Edits to an antibody Fv designed against a BrnT family toxin

The starting design was an antibody Fv modelled against a BrnT family toxin from Sphaerochaeta, with its heavy-chain loops across a strand and nearby helices and its light chain alongside. All structures were predicted, and each effect described here was computed from the modelled interface rather than measured.

Target: MYTWDPEKSKKNKKKHGFSFEDIADVFDDPNLLDWADWEHSTLEETRYQCIGRHGIYLVIMIAYTDRNGVIRIISAREASPREKKAYYEYEEKRR

Starting design: VH: QVQLVQSGAEVKKPGASVKVSCKASGYTIVVFELNWVRQAPGQGLEWMGLIFEFKGEINYAQKLQGRVTMTTDTSTSTAYMELRSLRSDDTAVYYCARWRYIGNNDYWGQGTLVTVSS VL: DIQMTQSPSSLSASVGDRVTITCKASQNTGNSNGWYQQKPGKAPKRLIYSLSRLQSGVPSRFSGSGSGTEFTLTISNLQPEDFATYYCQQTPKGPLTFGQGTKLEIK

Computed backbone of the complex, before any changes:
């Protein structure tokens, strides 16, 4: 189950070409790479980042939190060239 | 498949240092957070810190700040944890571990026993 | 610092029993909490993450519930392979903190 700010999702679609709803399937990617975001975490809430595949051609970076077992999407963008390289190298070694 | 293979057991005297290695087979360790966890005999798990080369992040447990150094060698896909100024209460099994926050498999090394005795 | 207190510290049970292990945090830890299983001489293994989500390959007789201050692990229809030590875990700001453990022994 996922949640997000609807206005941020609209902004994301205008800026990057996809809404948070469009790319929420990234969390189902078996090759997902994720980590804690120490810079943006607080004592009350840990923030995370992940990179994963959406469809055949897109690799997406998502910033999120986990609230009571529900993932809250904060932002999403296409992965950078360095992030894509890391993802593709990881994916290749697993399959 | 990811496997984490650690260096062998070590016996040290108080005041010495130990450097435990953790080799990731099959790909570079750059792309994941690598955690170090130790367990004294008959005791629970104690998180020591993490290194995440991809983001240039290193975080140590406050209790160990100043005594621990975590590094990587990407050419050999090997991580290292060095603990200095050893004391008898540093006797423990030391694990390297990778896990995911969304879920999927966690991977642990087999553990490295470090015994500190006079 | 967040203190994690597990109860009970040890527990005896029979095959087929249902058991519950509780973890209390000194502060609200959010929903990054999980549960680990460890057998003697082996590395720990994650069972549950995000309070209630089962790790892939973990039997459905394991379940987690609760909140960021008090959360539980329940094992239904206890099997011989479930006798182990269990640790709760949390990460409110990145570093992991484990509970002191609960040893589950065969009666």
């Amino acid at each position: 189950m996922y949640t997000w700010d609807p206005e941020k999702s609209k902004k994301n679609k205008k800026k990057h070409g996809f809404s948070f709803e469009d790319i929420a399937d990234v969390f189902d990617d078996p090759n997902l790479l994720d980590w804690a975001d120490w810079e943006h975490s607080t004592l009350e809430e840990t923030r995370y980042q992940c990179i994963g595949r959406h469809g055949i051609y897109l690799v997406i970076m998502i910033a999120y939190t986990d609230r009571n077992g529900v993932i809250r999407i904060i932002s999403a963008r296409e992965a950078s060239p360095r992030e894509k390289k890391a993802y593709y190298e990881y994916e290749e070694k697993r399959r | 498949q990811v496997q984490l293979v650690q260096s062998g057991a070590e016996v040290k005297k108080p005041g010495a240092s130990v450097k435990v290695s953790c080799k990731a087979s099959g790909y570079t360790i750059v792309v994941f957070e690598l955690n170090w966890v130790r367990q004294a005999p008959g005791q629970g798990l104690e998180w020591m810190g993490l290194i995440f080369e991809f983001k240039g992040e290193i975080n140590y447990a406050q209790k160990l700040q100043g005594r621990v150094t975590m590094t990587t060698d990407t050419s050999t896909s090997t991580a290292y944890m060095e603990l200095r100024s050893l004391r008898s209460d540093d006797t423990a099994v030391y694990y390297c571990a990778r896990w995911r926050y969304i879920g999927n498999n966690d991977y642990w090394g087999q553990g490295t026993l470090v015994t500190v005795s006079s | 610092d967040i203190q994690m207190t597990q109860s009970p510290s040890s527990l005896s049970a029979s095959v087929g029993d249902r058991v519950t292990i509780t973890c209390k945090a000194s502060q609200n830890t959010g929903n990054s909490n999980g549960w680990y299983q460890q057998k003697p001489g082996k590395a720990p293994k994650r069972l549950i993450y995000s309070l209630s989500r089962l790790q892939s390959g973990v039997p459905s007789r394991f379940s987690g519930s609760g909140s960021g201050t008090e959360f539980t692990l329940t094992i239904s229809n206890l099997q011989p392979e479930d006798f182990a030590t269990y640790y709760c875990q949390q990460t409110p700001k990145g570093p992991l903190t484990f509970g002191q453990g609960t040893k589950l022994e065969i009666k």

Numbering is sequential along each chain; antibody residues are marked heavy or light, and all others belong to the target. In CDR-H3, heavy Tyr101 and Ile102 made backbone hydrogen bonds to Asp34 on the target strand. Heavy Glu33, Phe52 and Phe54 lay against Trp35, and the light chain reached the loop from Ser41 to Thr46. Each mutant was built on and compared with the incumbent, the best design up to that point.

The first mutant changed heavy Gly56 to Asp and heavy Arg100 to Gln, and was predicted to strengthen binding. Heavy Gln100, in CDR-H3, kept the hydrogen bond to the Leu32 backbone but rested against Asp34 where arginine had formed a salt bridge. Position 56 in heavy CDR-H2 made no stable contact either way. The contacts did not explain the gain. Both edits were carried forward.

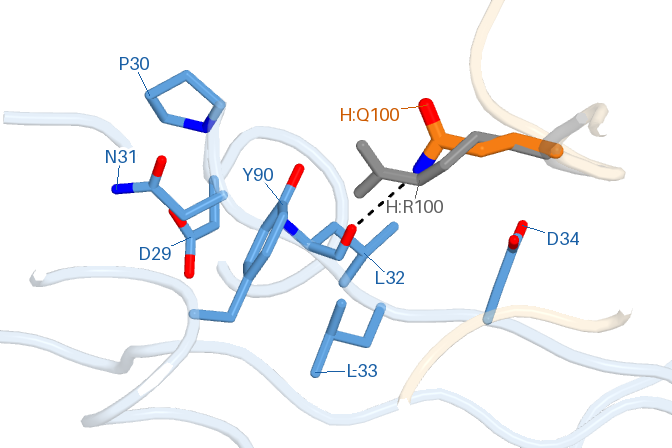
Heavy Arg100 to Gln near target Leu32 and Asp34, with the old side chain gray, the new one orange and target residues blue. In every panel, a dashed line is a polar contact in that particular model; the discussion ignores those that don't recur across predictions.

Heavy Phe32 to Ile with heavy Phe52 to Trp was predicted to weaken binding greatly. In CDR-H1, heavy Phe32 had touched both Leu33 and Tyr90, whereas isoleucine held neither. Heavy Trp52 still met Trp35, but heavy Glu33 lost its hydrogen bond to the Ala36 backbone. Either the lost ring or the bulkier one could have been responsible.

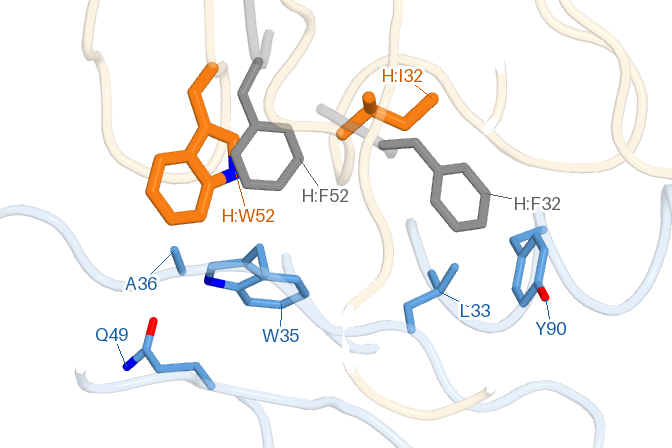
Heavy Phe52 to Trp and Phe32 to Ile beside target Leu33, Trp35 and Tyr90.

The next mutant combined heavy Thr28 to Leu, heavy Tyr101 to Asp, light Thr29 to Ser and light Pro92 to Gly. Predicted binding was far weaker, and the complex could not be modelled reliably. Heavy Tyr101 had covered Asp34, Trp35, Ala36 and Tyr48, so a carboxylate there may have been repelled by Asp34, although this edit was not isolated.

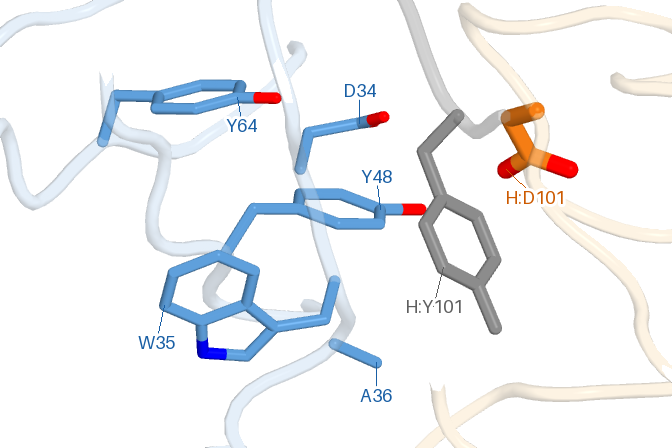
Heavy Tyr101 to Asp with target Asp34, Trp35, Ala36 and Tyr48.

Changing heavy Glu33 to Leu and light Pro92 to Ser weakened predicted binding. The glutamate had hydrogen-bonded to Trp38 and the Ala36 backbone, which a leucine side chain cannot do, and its replacement only grazed Trp35. In CDR-L3, light Ser92 also gave up the proline's packing on Ala36.

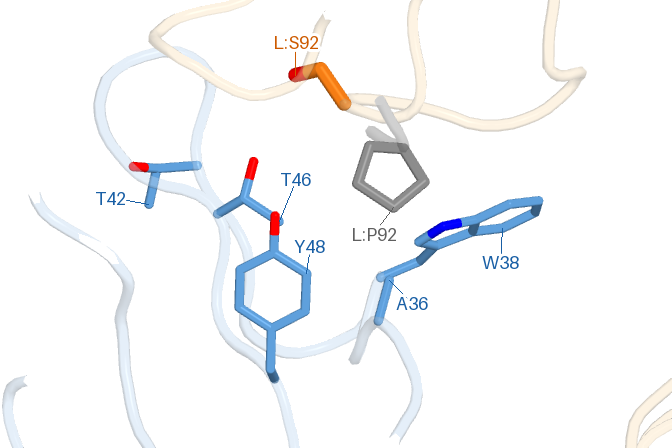
Light Pro92 to Ser near target Ala36, Thr46 and Tyr48.

Heavy Thr28 to Arg, paired with heavy Asn59 to Ser, was predicted to weaken binding. The arginine extended from CDR-H1 to form a salt bridge with Glu89, but the shorter serine in CDR-H2 no longer reached Trp38. A peripheral charge pair may have been worth less than that packing.

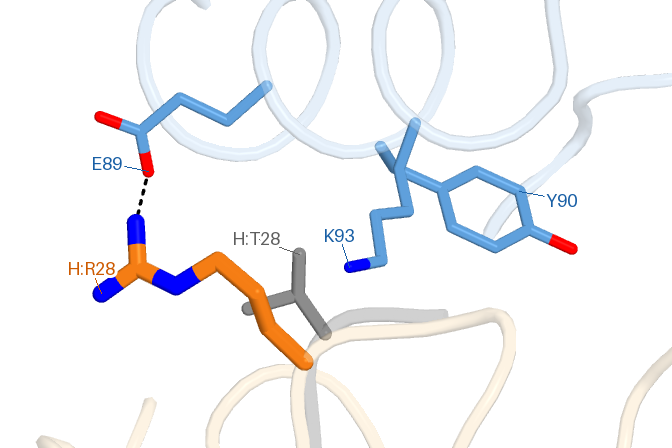
Heavy Thr28 to Arg beside target Glu89, Tyr90 and Lys93.

With heavy Glu33 to Asn, heavy Tyr101 to Met, light Thr29 to His and light Pro92 to Ile, predicted binding fell. Heavy Asn33 lost the glutamate's hydrogen bonds, and heavy Met101 kept its backbone bond to Asp34 but packed only against Tyr48. Light Ile92 met Leu43 and Thr46 instead of Ala36, while light His29 stayed marginal. Thinner coverage of the strand was a plausible cause.

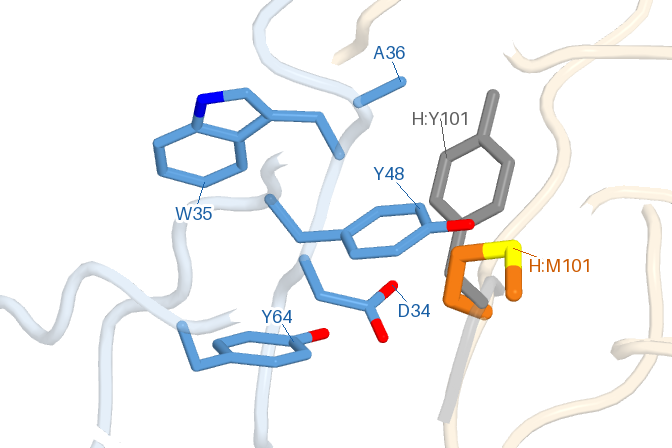
Heavy Tyr101 to Met with target Asp34, Trp35, Ala36 and Tyr48.

A mutant carrying heavy Phe54 to Leu, heavy Tyr101 to Ser and light Ser32 to Ile was predicted to bind much more weakly. Heavy Leu54, in CDR-H2, lost Ala86 and the backbone bond to Arg82. Heavy Ser101 gained a hydrogen bond to the Ala36 backbone but retained packing only with Tyr48, and light Ile32 traded a hydrogen bond to Tyr48 for contact with Thr46. New polar contacts apparently did not offset these losses.

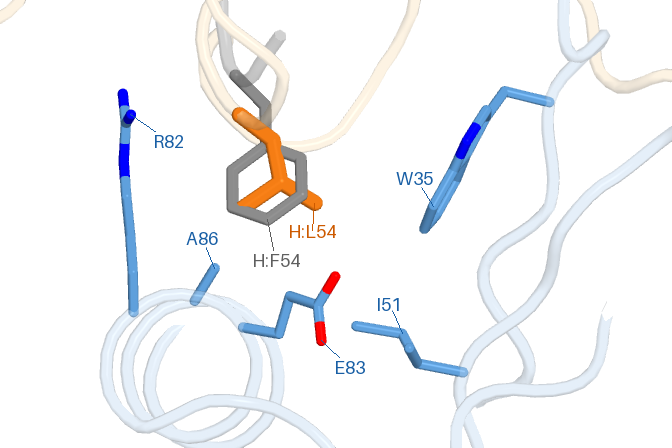
Heavy Phe54 to Leu among target Trp35, Arg82, Glu83 and Ala86.

Heavy Tyr27 to Asp, heavy Tyr101 to Ile and light Gly30 to Lys left predicted binding about the same, and the incumbent stayed. Heavy Asp27 still touched Tyr90, and light Lys30 only brushed Glu44. Heavy Ile101 preserved the backbone bond to Asp34 and contact with Tyr48, suggesting that the ring was dispensable in this combination. Heavy Glu33 lost its contacts with Trp35 and Ala36 at no evident net cost.

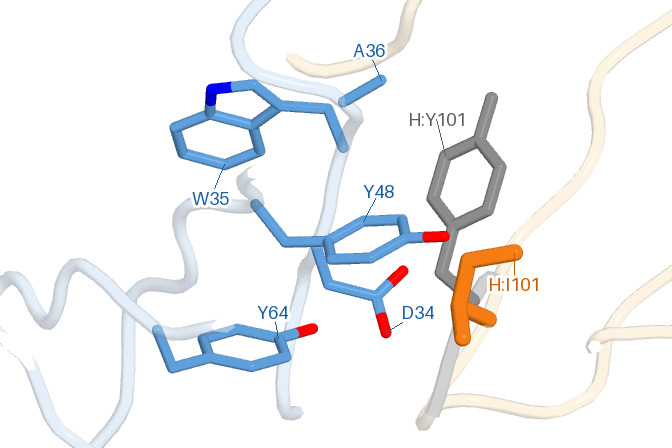
Heavy Tyr101 to Ile with target Asp34, Trp35, Ala36 and Tyr48.

For heavy Glu33 to Lys, heavy Tyr101 to Thr and light Leu51 to Asn, the prediction was essentially unchanged binding, and the edits were not kept. Despite its reversed charge, heavy Lys33 still bonded to the Ala36 backbone. Heavy Thr101 made the same contacts as isoleucine, and light Asn51 lost only a faint contact with Asn68. Isoleucine and threonine are both beta-branched, which may suit a backbone paired with a strand.

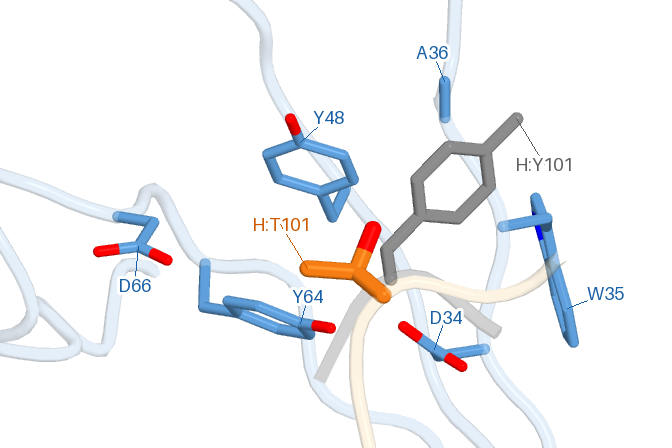
Heavy Tyr101 to Thr with target Asp34, Ala36 and Tyr48.

Heavy Glu57 to Gln, heavy Gln100 to Ser and light Thr29 to Lys were together predicted to strengthen binding greatly. Heavy Gln57, in CDR-H2, settled against Trp38, and heavy Ser100 exchanged the bond to Leu32 for one to Asp34. Light Lys29, in CDR-L1, lay loosely along Leu43 to Thr46, where its charge may have complemented Glu44 and Glu45. No edit could be credited alone, and this mutant became the incumbent.

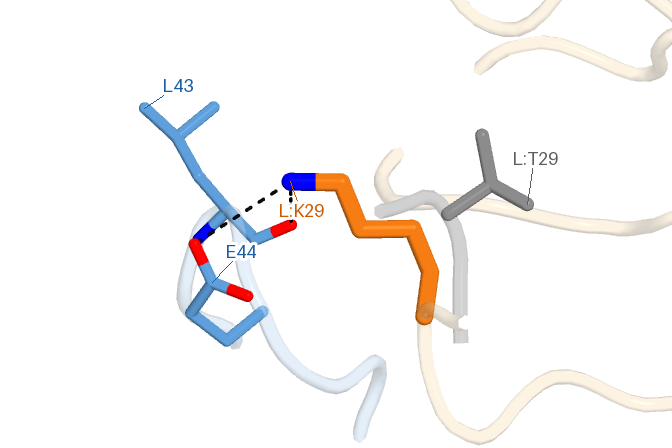
Light Thr29 to Lys beside target Leu43 and Glu44.

Heavy Phe54 to Leu, heavy Lys55 to Gly and light Gly94 to Leu lowered predicted affinity. Both heavy positions lost contact with Trp35, and the antibody shifted on the target. Light Leu94 gained packing against Trp38 while heavy Asn59 lost it. Both mutants containing heavy Leu54 had now fared worse, consistent with a preference for the broader aromatic side chain.

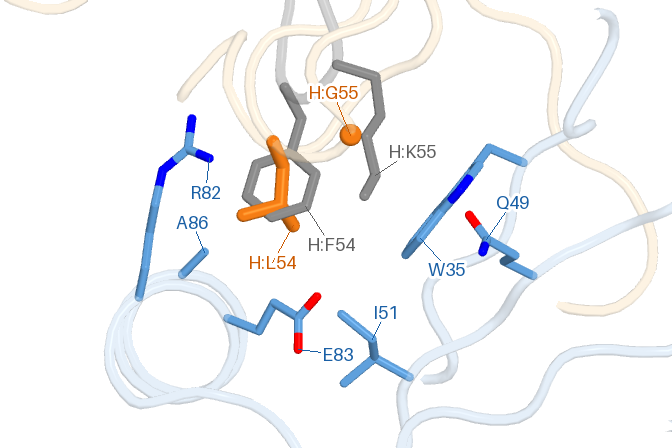
Heavy Phe54 to Leu and Lys55 to Gly near target Trp35, Arg82, Glu83 and Ala86.

When heavy Glu33 to Asp was combined with heavy Ser100 to Asn and light Gly94 to Ser, predicted binding dropped sharply. Aspartate kept the charge but seemed too short to reach Trp35 or Ala36, and heavy Asn100 lost the hydrogen bond to Asp34. Light Ser94 met Trp38, again as heavy Asn59 let go.

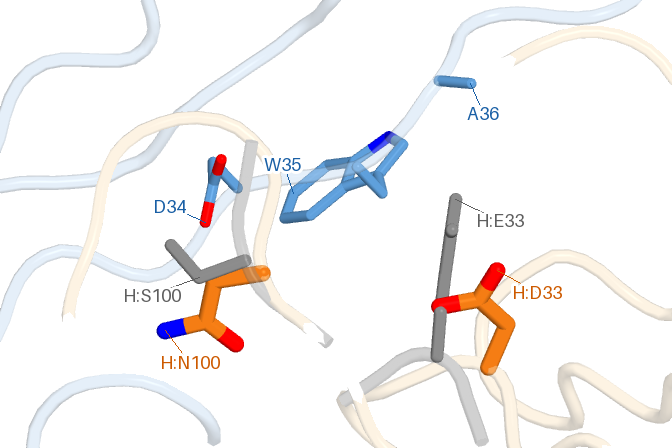
Heavy Glu33 to Asp and Ser100 to Asn with target Asp34, Trp35 and Ala36.

Heavy Gln57 to Leu, heavy Ser100 to Trp, light Asn33 to Phe and light Gly94 to Ala were predicted to weaken binding substantially. Heavy Leu57 kept Trp38, and the light edits removed only faint contacts. Heavy Trp100 lost the bond to Asp34 and merely skimmed its surroundings. Heavy Glu33 lost Trp35 and Ala36, and heavy Ile102 lost Phe27, suggesting that the added bulk disturbed the fit.

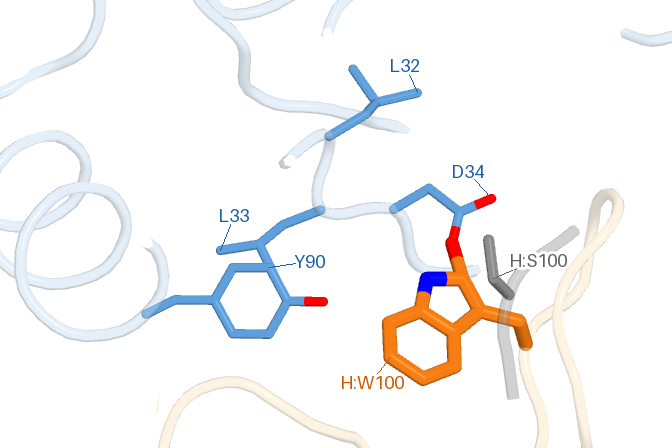
Heavy Ser100 to Trp near target Leu32, Leu33, Asp34 and Tyr90.

Replacing both heavy Ser100 and heavy Tyr101 with Arg produced a large predicted loss of binding. Heavy Arg100 bonded to the backbone of Pro30 and Leu32 instead of to Asp34. Heavy Arg101 kept the backbone bond to Asp34 but packed only against Tyr48. Neither formed a salt bridge, so the adjacent positive charges may have lacked compensation.

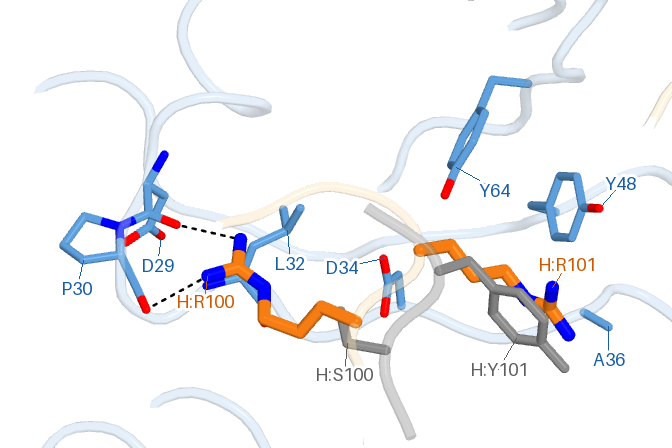
Heavy Tyr101 to Arg and Ser100 to Arg near target Pro30, Leu32, Asp34 and Tyr48.

Heavy Val31 to Thr, heavy Glu53 to Ser, light Gly30 to Asp and light Lys93 to Asn were predicted to strengthen binding, and all were carried forward. Light Asp30, in CDR-L1, formed backbone hydrogen bonds with Glu44 and Thr46 and a salt bridge with Arg67, despite lying near the like-charged Glu45. The other positions lost contact: heavy Thr31 retained only Ala86, heavy Ser53 left Arg82, and light Asn93 held Trp38 and the adjoining loop only loosely. Light Asp30 was thus the likeliest contributor, though it was not tested alone.

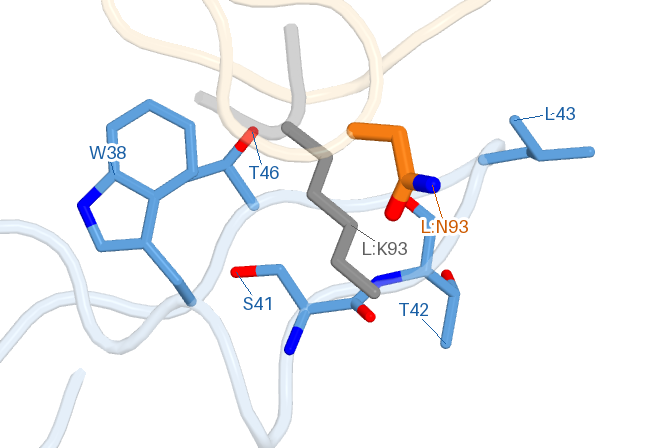
Light Lys93 to Asn beside target Trp38, Ser41, Thr42, Leu43 and Thr46.

A mutant with heavy Thr28 to Trp, Glu33 to Trp, Leu50 to Met and Ser100 to His was predicted to weaken binding markedly. The edited sites looked little harmed: heavy Trp28 stayed peripheral, heavy Trp33 kept the Ala36 bond and added Trp38, heavy Met50 retained Trp38, and heavy His100 bonded to Asp34. However, heavy Gln57 lost Trp38 and light Asp30 lost its backbone bond to Glu44. Crowding was possible, but the contacts did not account for so large a drop.

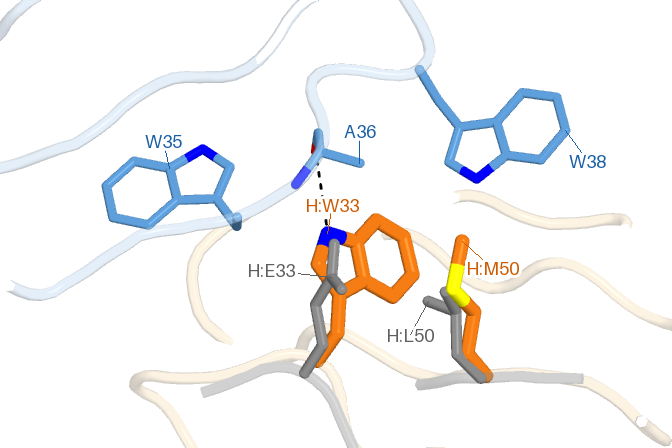
Heavy Glu33 to Trp and Leu50 to Met with target Trp35, Ala36 and Trp38.

Heavy Glu33 to Leu with heavy Arg98 to Asp reduced predicted affinity. Leucine kept Trp35 but again could not bond to Ala36. At the base of CDR-H3, heavy Asp98 lost the arginine's hydrogen bond to Tyr90, and heavy Asn105 took over that partner. The lost side-chain bonds probably contributed.

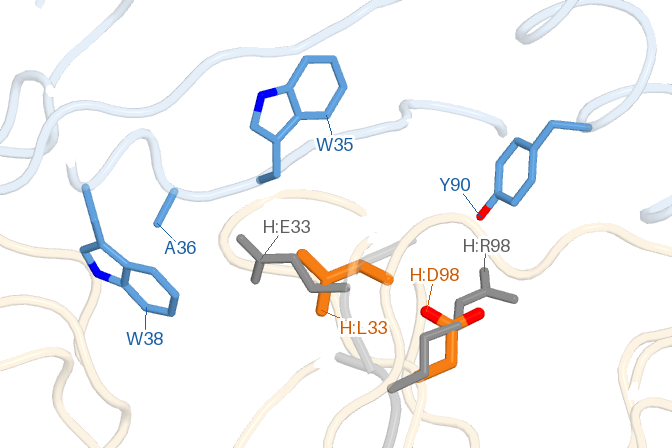
Heavy Glu33 to Leu and Arg98 to Asp near target Trp35, Ala36 and Tyr90.

Heavy Tyr27 to Ser and light Lys29 to Arg made no appreciable difference to predicted binding, and the incumbent was retained. Heavy Ser27 still touched Tyr90, as aspartate had. Light Arg29 bonded to the backbone of Leu43 instead of Thr42 and gave up the lysine's packing, while heavy Arg98 switched from Tyr90 to a salt bridge with Asp34. These exchanges may have balanced out.

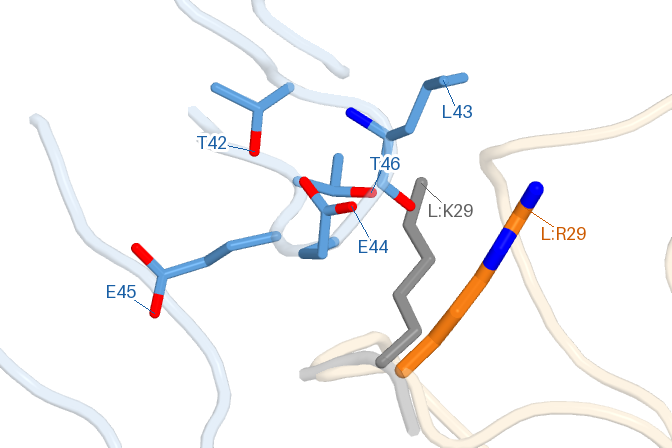
Light Lys29 to Arg along target Thr42, Leu43, Glu44 and Glu45.

The best design overall carried heavy Thr31, Ser53, Asp56, Gln57 and Ser100 with light Lys29, Asp30 and Asn93. Its interface was modelled with confidence, and it was predicted to bind much more strongly than the starting design.

Final design: VH: QVQLVQSGAEVKKPGASVKVSCKASGYTIVTFELNWVRQAPGQGLEWMGLIFSFKDQINYAQKLQGRVTMTTDTSTSTAYMELRSLRSDDTAVYYCARWSYIGNNDYWGQGTLVTVSS VL: DIQMTQSPSSLSASVGDRVTITCKASQNKDNSNGWYQQKPGKAPKRLIYSLSRLQSGVPSRFSGSGSGTEFTLTISNLQPEDFATYYCQQTPNGPLTFGQGTKLEIK

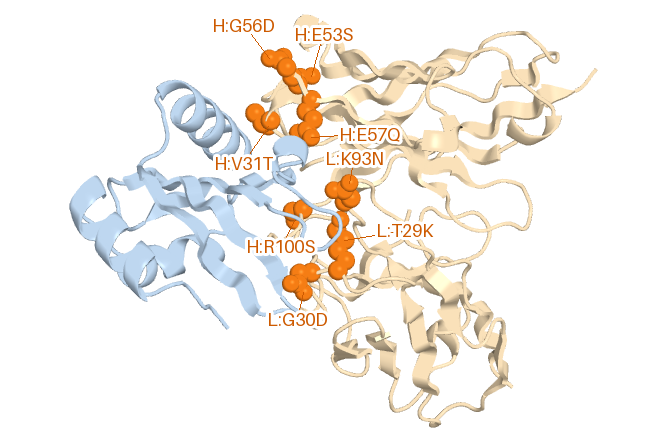
The final complex, with the target pale blue, the antibody pale orange and the side chains that differ from the start as orange spheres.

Because edits came in groups, preferences at single positions remained inferences. The predictions favored a binder that held the strand at Asp34 through backbone bonds from heavy 101 and 102, with tyrosine at 101, where isoleucine or threonine was tolerated, and the nonpolar heavy Ile102 against Phe27 and Tyr64. They favored serine at heavy 100 and a long polar side chain, glutamate or possibly lysine, at heavy 33 to reach the Ala36 backbone. Phenylalanines at heavy 32, 52 and 54 covered Leu33, Tyr90, Trp35 and the Arg82 helix, while heavy Leu50, Gln57 and Asn59 surrounded Trp38. On the light chain, a basic residue at 29 beside the acidic loop and aspartate at 30 facing Arg67 were favored, whereas heavy 27 accepted varied side chains.

The predictions argued against bulky residues or asparagine in place of heavy Ser100, against aspartate, arginine, serine or methionine at heavy 101, and against short, nonpolar or very large residues at heavy 33. They also disfavored giving up the phenylalanine rings or trading packing on Trp38 for a peripheral salt bridge.